Mutating a nanobody against a bacterial nucleotidyltransferase domain protein

The target was a bacterial polymerase beta nucleotidyltransferase domain-containing protein.

Target sequence: MQRLLTENIDRIRALCISYNVKSLFAFGSVCTDRFNEESDVDLLISFNPMEYGEYADTYFELAEKFENLLHRPVDLVTDKSLSNPYFIESINQTKTLIYGA

Starting nanobody, numbered sequentially along the chain: QVQLVETGGGLVQPGGSLRLSCTASGYTSGILSENWVRQAPGKGLEWLSGIILRRGKTYYVDSVKGRFTISRDNAKNTLYLQMNSLQPDDTAVYFCARVDDGPDDGDVRLYWGQGTQVTVSS

Predicted complex (target, then binder):
């Protein structure tokens, strides 16, 4: 796991708890030696159940908090948006658990 | 600047009870959550219960659900953890932790108390 994530791990987990996150994984270049200062941070997220209408605010607020914390663009991908089998396989090859079970 | 002070730890026999308190002082706006976190010997941090203020919800991990109860006294600015049916594997240092939105936009602040030891042994 890249130093960017490990240096901020306590705050990342604290945000997850505060924003109703069930699980958070890193994937893509941030989990590999190809990660550099031009790379985005790819995160796979799942939320605990929320009331209708709360989801969008929670998603966008948390995405903004992660970007500000990490000083990088963050691509926050949800389980429900995954449909491309090649993309799913790529995630599974690189993903690393950050928070949850 | 926020300061958190835990009290209420100690030595207790299996099946016993303790009540932990965490008194906060300093500025209190922007709170996202208030939490109890424990660290057993040789283990990592376990975020075991909290009040998520932005949603008005509480949470417990499965291992403490039904035995531990989190509560807050707003007048005293104090967070509590009532711990019942304590078992030896509940032995840990217990910290309160507060997650604030911070004074600057996007500057999450994580505050910790110094911890209080809970030891459960026969």
């Amino acid at each position: 796991m890249q130093r960017l994530l490990t240096e901020n791990i306590d705050r990342i987990r604290a945000l997850c708890i505060s924003y109703n996150v069930k699980s958070l994984f890193a994937f893509g270049s941030v989990c590999t030696d190809r990660f550099n200062e031009e790379s985005d941070v790819d995160l796979l997220i799942s939320f605990n159940p929320m009331e209708y209408g709360e989801y969008a605010d929670t998603y966008f607020e948390l995405a903004e908090k992660f970007e500000n914390l990490l000083h990088r663009p963050v691509d926050l991908v949800t389980d429900k948006s995954l449909s491309n089998p090649y993309f799913i396989e790529s995630i599974n090859q690189t993903k690393t658990l950050i928070y949850g079970a | 600047q926020v300061q958190l002070v835990e009290t209420g730890g100690g030595l207790v026999q299996p099946g016993g009870s303790l009540r932990l308190s965490c008194t906060a002082s300093g500025y209190t706006s922007g709170i996202l959550s208030e939490n109890w976190v424990r660290q057993a010997p040789g283990k990592g941090l376990e975020w075991l219960s909290g009040i998520i203020l932005r949603r008005g919800k509480t949470y417990y991990v499965d291992s403490v659900k039904g035995r531990f109860t989190i509560s807050r006294d707003n007048a005293k600015n104090t967070l509590y953890l009532q711990m019942n049916s304590l078992q030896p594997d509940d032995t840990a240092v217990y910290f309160c932790a507060r997650v604030d939105d911070g004074p600057d936009d996007g500057d999450v602040r994580l505050y910790w108390g110094q911890g209080t030891q809970v030891t459960v042994s026969s």

All structures and mutation effects described here were inferred from computational predictions, and none was measured.

The first trial changed binder glycine 106 to tyrosine, after which the nanobody was predicted to bind about as strongly as before. Gly106, in the CDR3 loop, had only grazed the target's Lys65 and Asn68, and the much larger tyrosine merely brushed its His71. The starting design remained the incumbent, the best so far and the basis for the next trial.

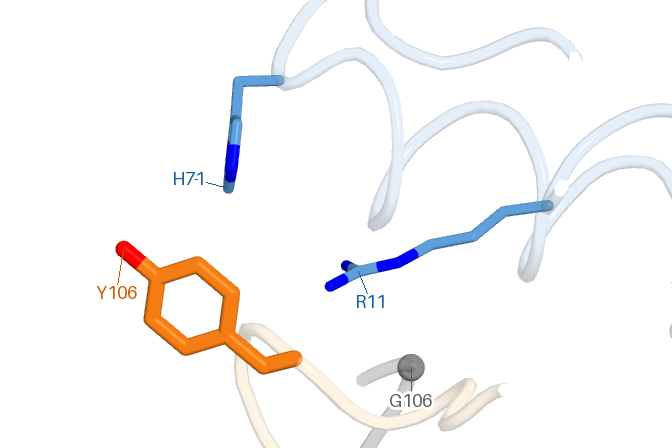
Glycine 106 (gray, overlaid on the new pose) to tyrosine (orange), with target Arg11 and His71 (blue). Throughout, dashed lines are the polar contacts of just the one model drawn; the discussion ignores those that don't recur across predictions.

The serine 33 to asparagine variant, altered in CDR1, lost predicted affinity. Ser33 had packed against the target's Ser18 and hydrogen bonded to it; with asparagine, the binder could not be placed reliably. Asparagine can also form hydrogen bonds, so its extra bulk or different geometry may have been the difficulty.

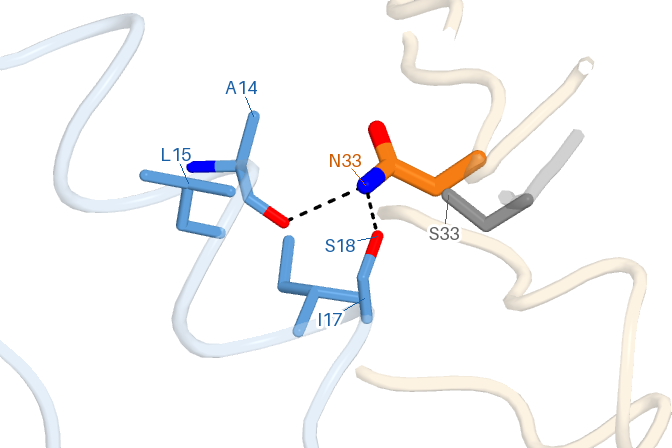
Serine 33 to asparagine, with target Ala14, Leu15, Ile17 and Ser18.

Trial three combined arginine 54 to lysine in CDR2 with valine 99 to tyrosine and leucine 110 to glutamate in CDR3, and there was reason to expect weaker binding. Arg54 had rested on target Tyr19 and formed a salt bridge with Glu61, while Val99 and Leu110 had both covered target Ala14. The variant had no dependable binding arrangement, and no single mutation could be blamed.

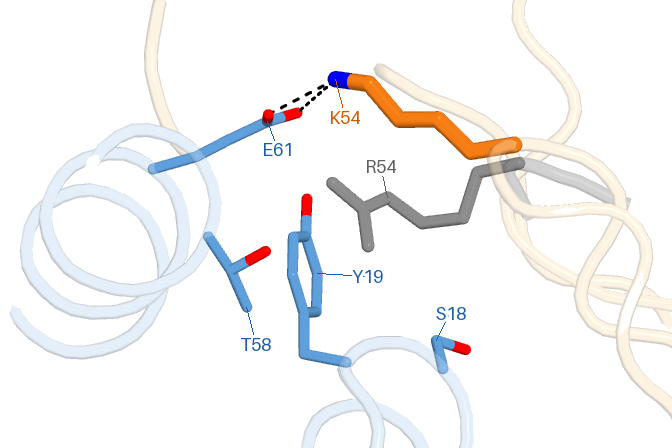
Arginine 54 to lysine, with target Ser18, Tyr19, Thr58 and Glu61.

Following arginine 55 to asparagine, aspartate 105 to threonine and leucine 110 to glutamate, the binder was predicted to bind more weakly. In CDR2, Arg55 had formed a salt bridge with target Glu54, whereas Asp105 in CDR3 had sat near the like charge of target Glu64. Any relief of that repulsion was apparently outweighed, though the new complex was too uncertain to show how.

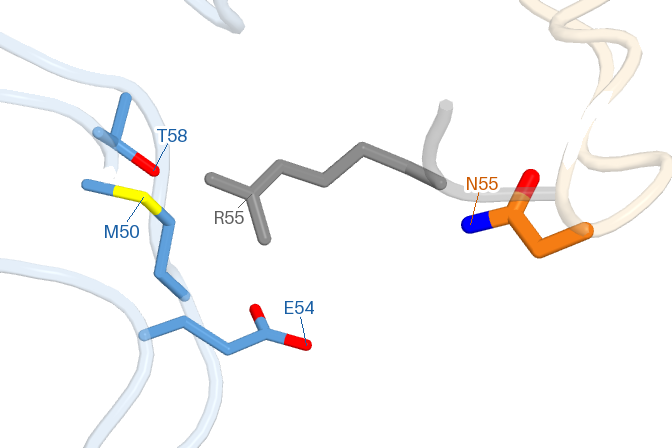
Arginine 55 to asparagine, overlaid on the earlier pose, with target Met50, Glu54 and Thr58.

In trial five, the leucine 110 to asparagine variant lost computed affinity. Leu110 had lain against Asp10 and Ala14 on a target helix, and without it the binder's position became uncertain. This single mutation suggested that the surface around the alanine's methyl group favored a nonpolar partner over an amide.

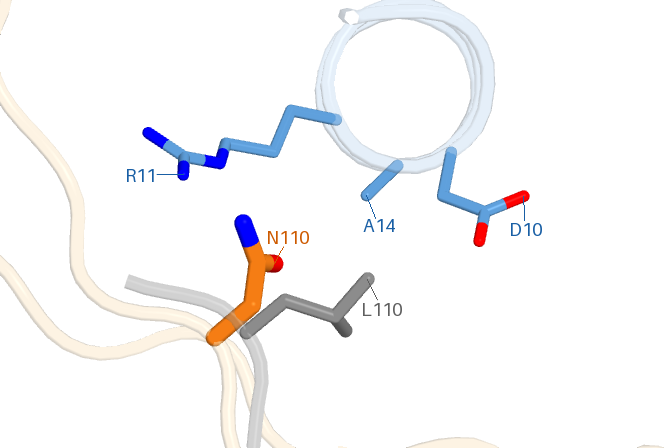
Leucine 110 to asparagine, overlaid on the earlier pose, with target Asp10, Arg11 and Ala14.

Changing aspartate 101 to leucine in CDR3 gave reason to expect weaker binding. Asp101 had made a salt bridge with the target's Lys65, which an uncharged leucine could not supply. Loss of that pairing was the likely cause, although no trustworthy arrangement emerged for the variant.

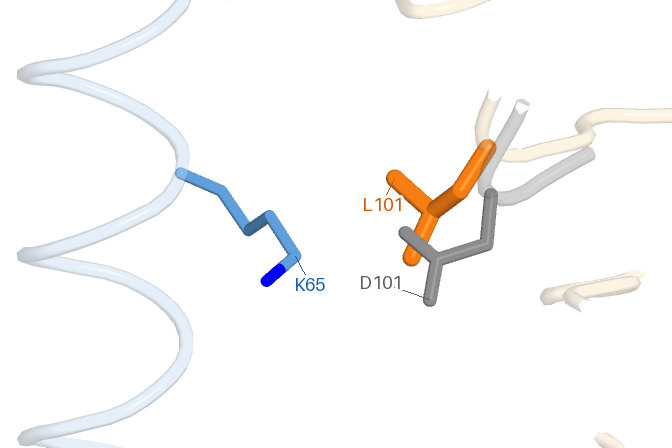
Aspartate 101 to leucine, with target Lys65.

Following serine 33 to tyrosine in trial seven, modelled binding was weaker. The close fit of Ser33 against target Ser18 gave way to a poorly defined complex. Tyrosine retains a hydroxyl but holds it far from the backbone, so this result and the asparagine result both pointed to a need for a small side chain.

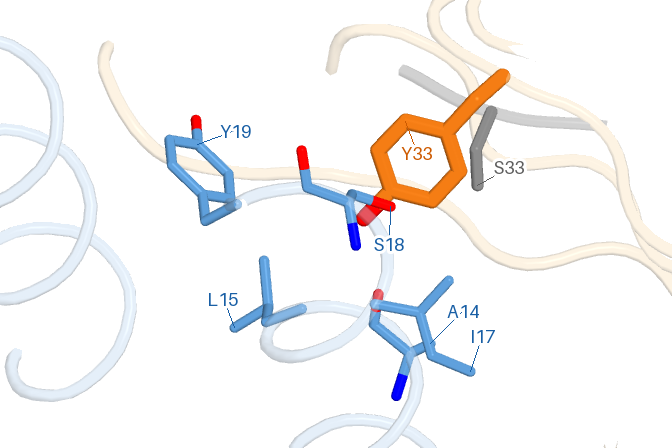
Serine 33 to tyrosine, overlaid on the earlier pose, with target Ala14, Leu15, Ile17, Ser18 and Tyr19.

The variant with leucine 32 to phenylalanine, arginine 54 to lysine and valine 99 to isoleucine lost predicted affinity. Leu32 in CDR1 had only skimmed target Leu15, Ser18 and Tyr19, while Arg54 had engaged target Tyr19 and Glu61, and Val99 target Ala14. Each mutation preserved charge or nonpolar character, yet together they left the binder without a convincing placement. Their separate effects remained unknown.

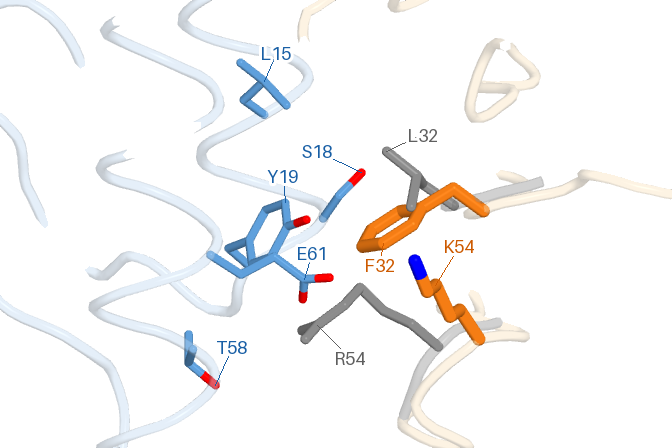
Arginine 54 to lysine and leucine 32 to phenylalanine, with target Leu15, Ser18, Tyr19, Thr58 and Glu61.

Trial nine brought serine 33 to leucine, arginine 54 to serine and leucine 110 to histidine, with weaker binding to be expected. These mutations removed the hydroxyl that bonded to target Ser18, the charge that paired with target Glu61 and an aliphatic contact with target Ala14. Any of these could have mattered, and the new contacts could not be read with confidence.

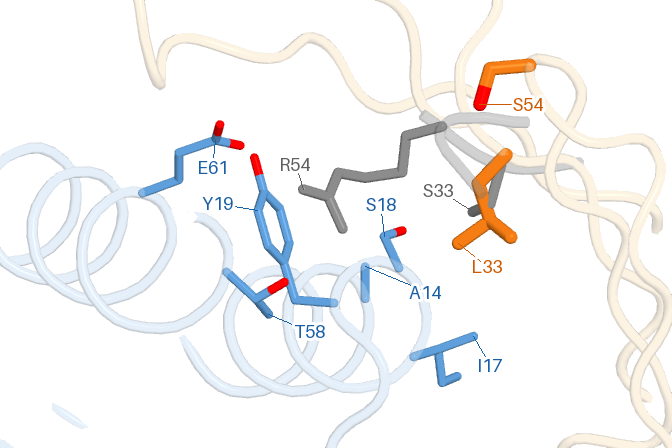
Arginine 54 to serine and serine 33 to leucine, overlaid on the earlier pose, with target residues including Ser18, Tyr19 and Glu61.

Following valine 108 to isoleucine in CDR3, the binder was predicted to bind more strongly. Val108 had packed against target Leu15. Ile108 kept that contact, reached target Arg11 as well, and hydrogen bonded to it through the binder's backbone. Elsewhere, binder Leu32 settled against target Tyr19. The extra carbon plausibly filled space along the helix while preserving valine's branched shape. This variant became the incumbent.

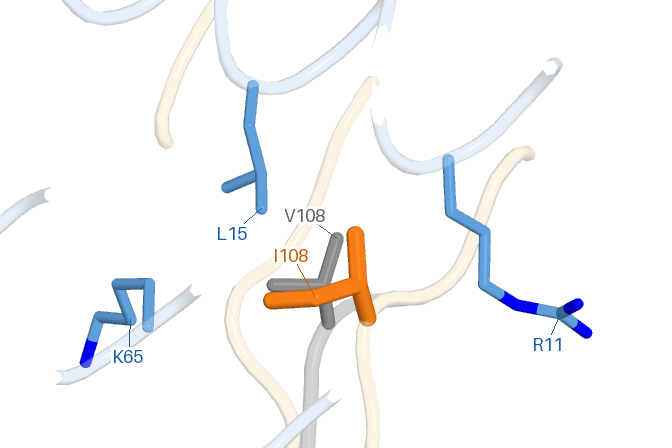
Valine 108 to isoleucine, with target Arg11, Leu15 and Lys65.

In trial eleven, the arginine 55 to leucine variant gained predicted affinity. Leucine gave up the salt bridge with target Glu54 but still lay against that residue, and it also met target Asn20. Nearby, binder Ile52 gained packing with Asn20, and Arg54 a hydrogen bond to target Thr58. A closer fit of CDR2 seemed to be worth more than the charge pair, and the mutation was carried forward.

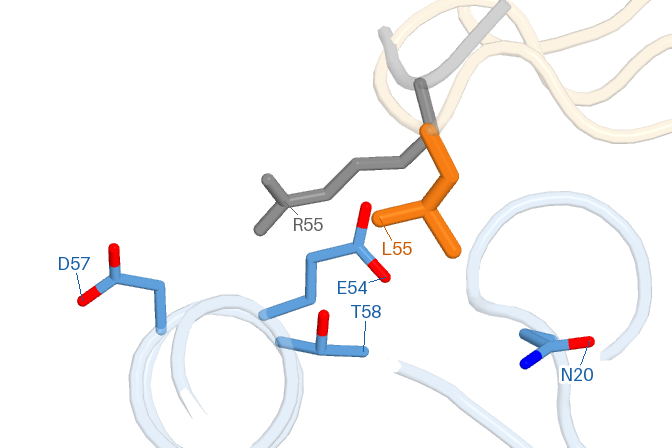
Arginine 55 to leucine, with target Asn20, Glu54, Asp57 and Thr58.

There was reason to expect that the next mutation, leucine 53 to arginine in CDR2, made binding stronger. Neither side chain held a consistent contact with the target, so the contacts did not explain the gain. Arg53 joined Leu55 and Ile108 in the incumbent.

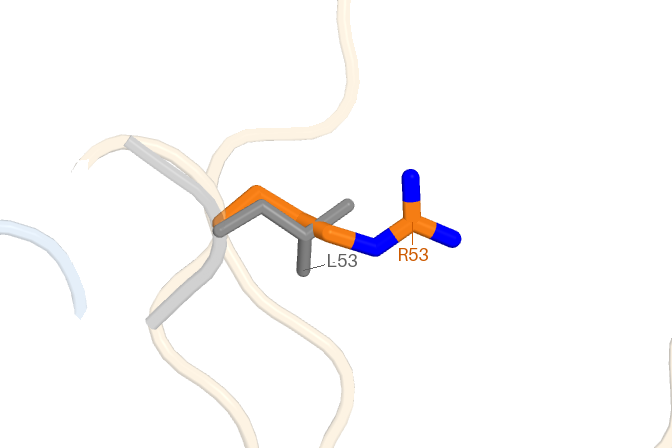
Leucine 53 to arginine, with no target residue near enough to be drawn.

Following leucine 110 to glutamate, now on its own, the binder was predicted to bind far more weakly. In the incumbent, Leu110 had spanned target Asp10, Arg11 and Ala14, whereas glutamate retained only Ala14. A carboxylate probably suited this spot poorly, being costly to strip of water and liable to repel Asp10. The result agreed with the earlier asparagine trial, and leucine stayed.

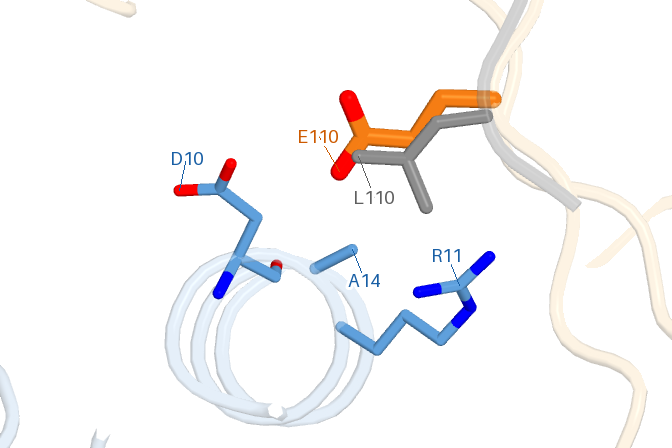
Leucine 110 to glutamate, with target Asp10, Arg11 and Ala14.

In trial fourteen, the CDR2 variant with isoleucine 52 to leucine, arginine 54 to isoleucine and lysine 57 to arginine gained computed affinity. Leu52 contacted target Ser18 as well as Asn20. Ile54 kept the contact with target Tyr19 and exchanged arginine's polar bonds to Thr58 and Glu61 for packing against target Asp57 and Thr58. Arg57 formed a salt bridge with target Glu54, replacing lysine's hydrogen bond to the backbone of target Pro49.

Meanwhile, binder Arg53 acquired a hydrogen bond to target Tyr19 and took over the salt bridge with Glu61. The loop appeared to have redistributed its work, although no one mutation could be credited. All three entered the incumbent.

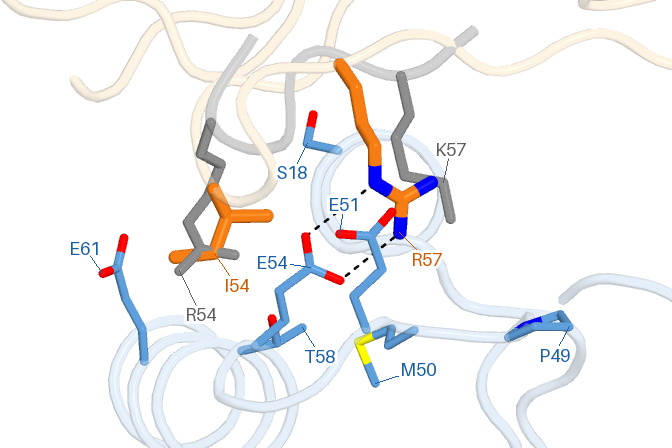
Arginine 54 to isoleucine and lysine 57 to arginine, with target residues including Pro49, Glu54, Thr58 and Glu61.

Following aspartate 101 to glutamate, modelled binding was about as strong as before. Both side chains lay against target Lys65 and formed a salt bridge with it. Taken with the leucine trial, this suggested that negative charge mattered here more than exact length. The incumbent kept Asp101.

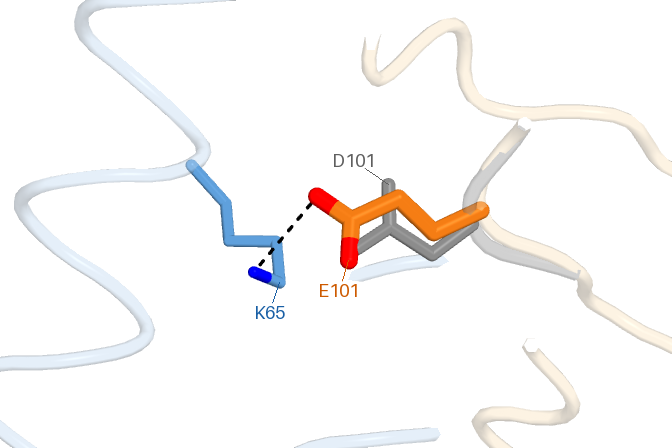
Aspartate 101 to glutamate, with target Lys65.

The glycine 106 to tyrosine variant, made this time from the current incumbent, suffered a large loss of predicted affinity. Glycine had lightly touched target Asn68 and Leu69, and tyrosine now packed against target His71. In CDR2, however, Arg53 lost its bonds to target Tyr19 and Glu61, and Ile54 left target Asp57. Accommodating the ring may have shifted the binder and broken contacts that the starting design never had, which would explain why the first trial was neutral. Glycine was retained.

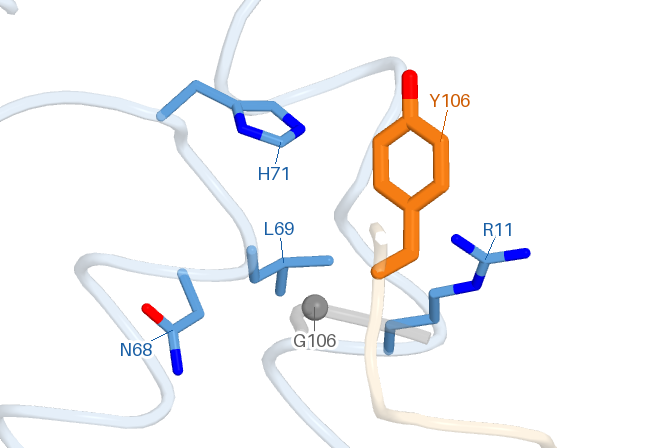
Glycine 106 to tyrosine, with target Arg11, Asn68, Leu69 and His71.

There was reason to expect that arginine 53 to glycine made binding weaker. The bonds to target Tyr19 and Glu61 disappeared, and glycine instead made a backbone-to-backbone hydrogen bond with target Ser18. Packing was also rearranged: among other changes, binder Leu52 traded target Asn20 for Ile17, Trp47 lost Ile17, and Ile54 lost Tyr19. The new contacts apparently did not repay the losses, and the incumbent stood.

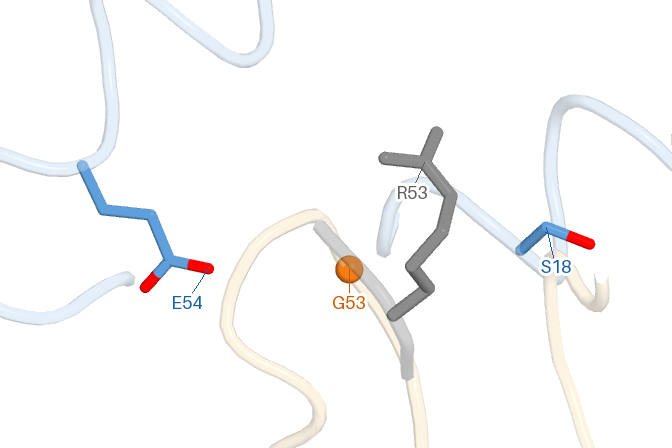
Arginine 53 to glycine, with the old binder overlaid on the new pose, beside target Ser18 and Glu54.

Following leucine 52 to aspartate, the binder was predicted to bind much more weakly. Leucine had nestled against target Ser18 and Asn20, whereas aspartate scarcely reached Ser18. Binder Arg53 again lost target Tyr19 and Glu61, and Ile54 lost Asp57. Although its target neighbors were polar, position 52 seemed to need nonpolar bulk to keep the loop seated. The mutation was not kept.

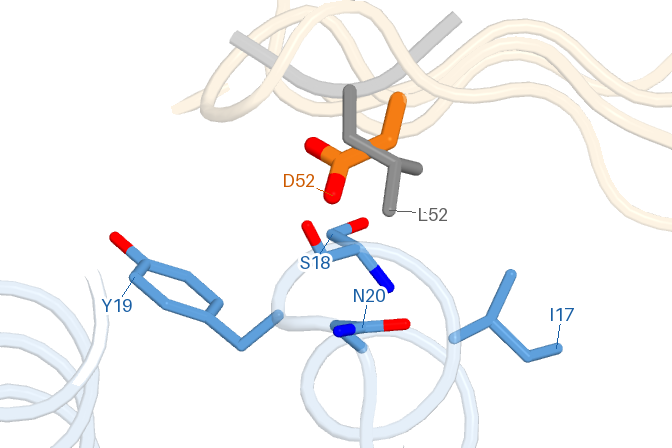
Leucine 52 to aspartate, with target Ile17, Ser18, Tyr19 and Asn20.

The best design overall came from trial fourteen and was predicted to bind far better than the starting nanobody, with a confidently modelled interface. It differed from the start by carrying Leu52, Arg53, Ile54, Leu55, Arg57 and Ile108.

Final sequence: QVQLVETGGGLVQPGGSLRLSCTASGYTSGILSENWVRQAPGKGLEWLSGILRILGRTYYVDSVKGRFTISRDNAKNTLYLQMNSLQPDDTAVYFCARVDDGPDDGDIRLYWGQGTQVTVSS

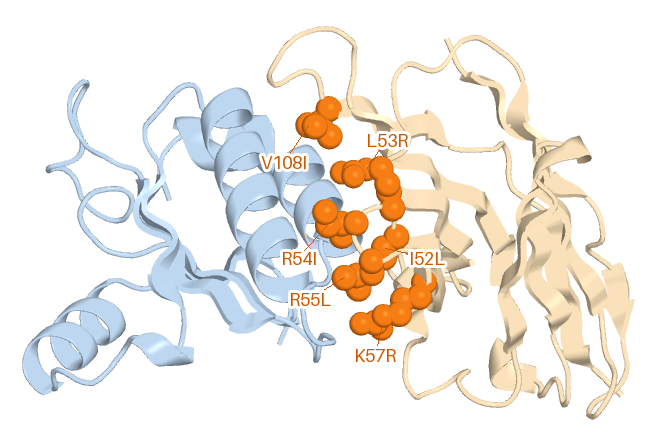
The whole final complex, with the target pale blue, the binder pale orange and the side chains that differ from the start as orange spheres.

The predictions favored a binder that covered the target's helical surface from Arg11 to Tyr19 with mostly nonpolar side chains. Binder Ile108 met target Arg11 and Leu15, Val99 and Leu110 met Ala14, and Leu32 met Tyr19. Framework Trp47 and CDR2 Tyr59, neither of them varied, met target Ile17. Within this patch, a small serine at binder position 33 was preferred for hydrogen bonding to target Ser18.

In CDR2, the favored combination placed aliphatic side chains at 52, 54 and 55, with arginines at 53 and 57 facing target Glu61 and Glu54, respectively. In CDR3, either acidic residue at 101 suited target Lys65. The predictions argued against enlarging binder position 33, putting aspartate at 52 or a polar side chain at 110, removing the charge at 53 or 101, and placing tyrosine at 106 once the new CDR2 contacts had formed.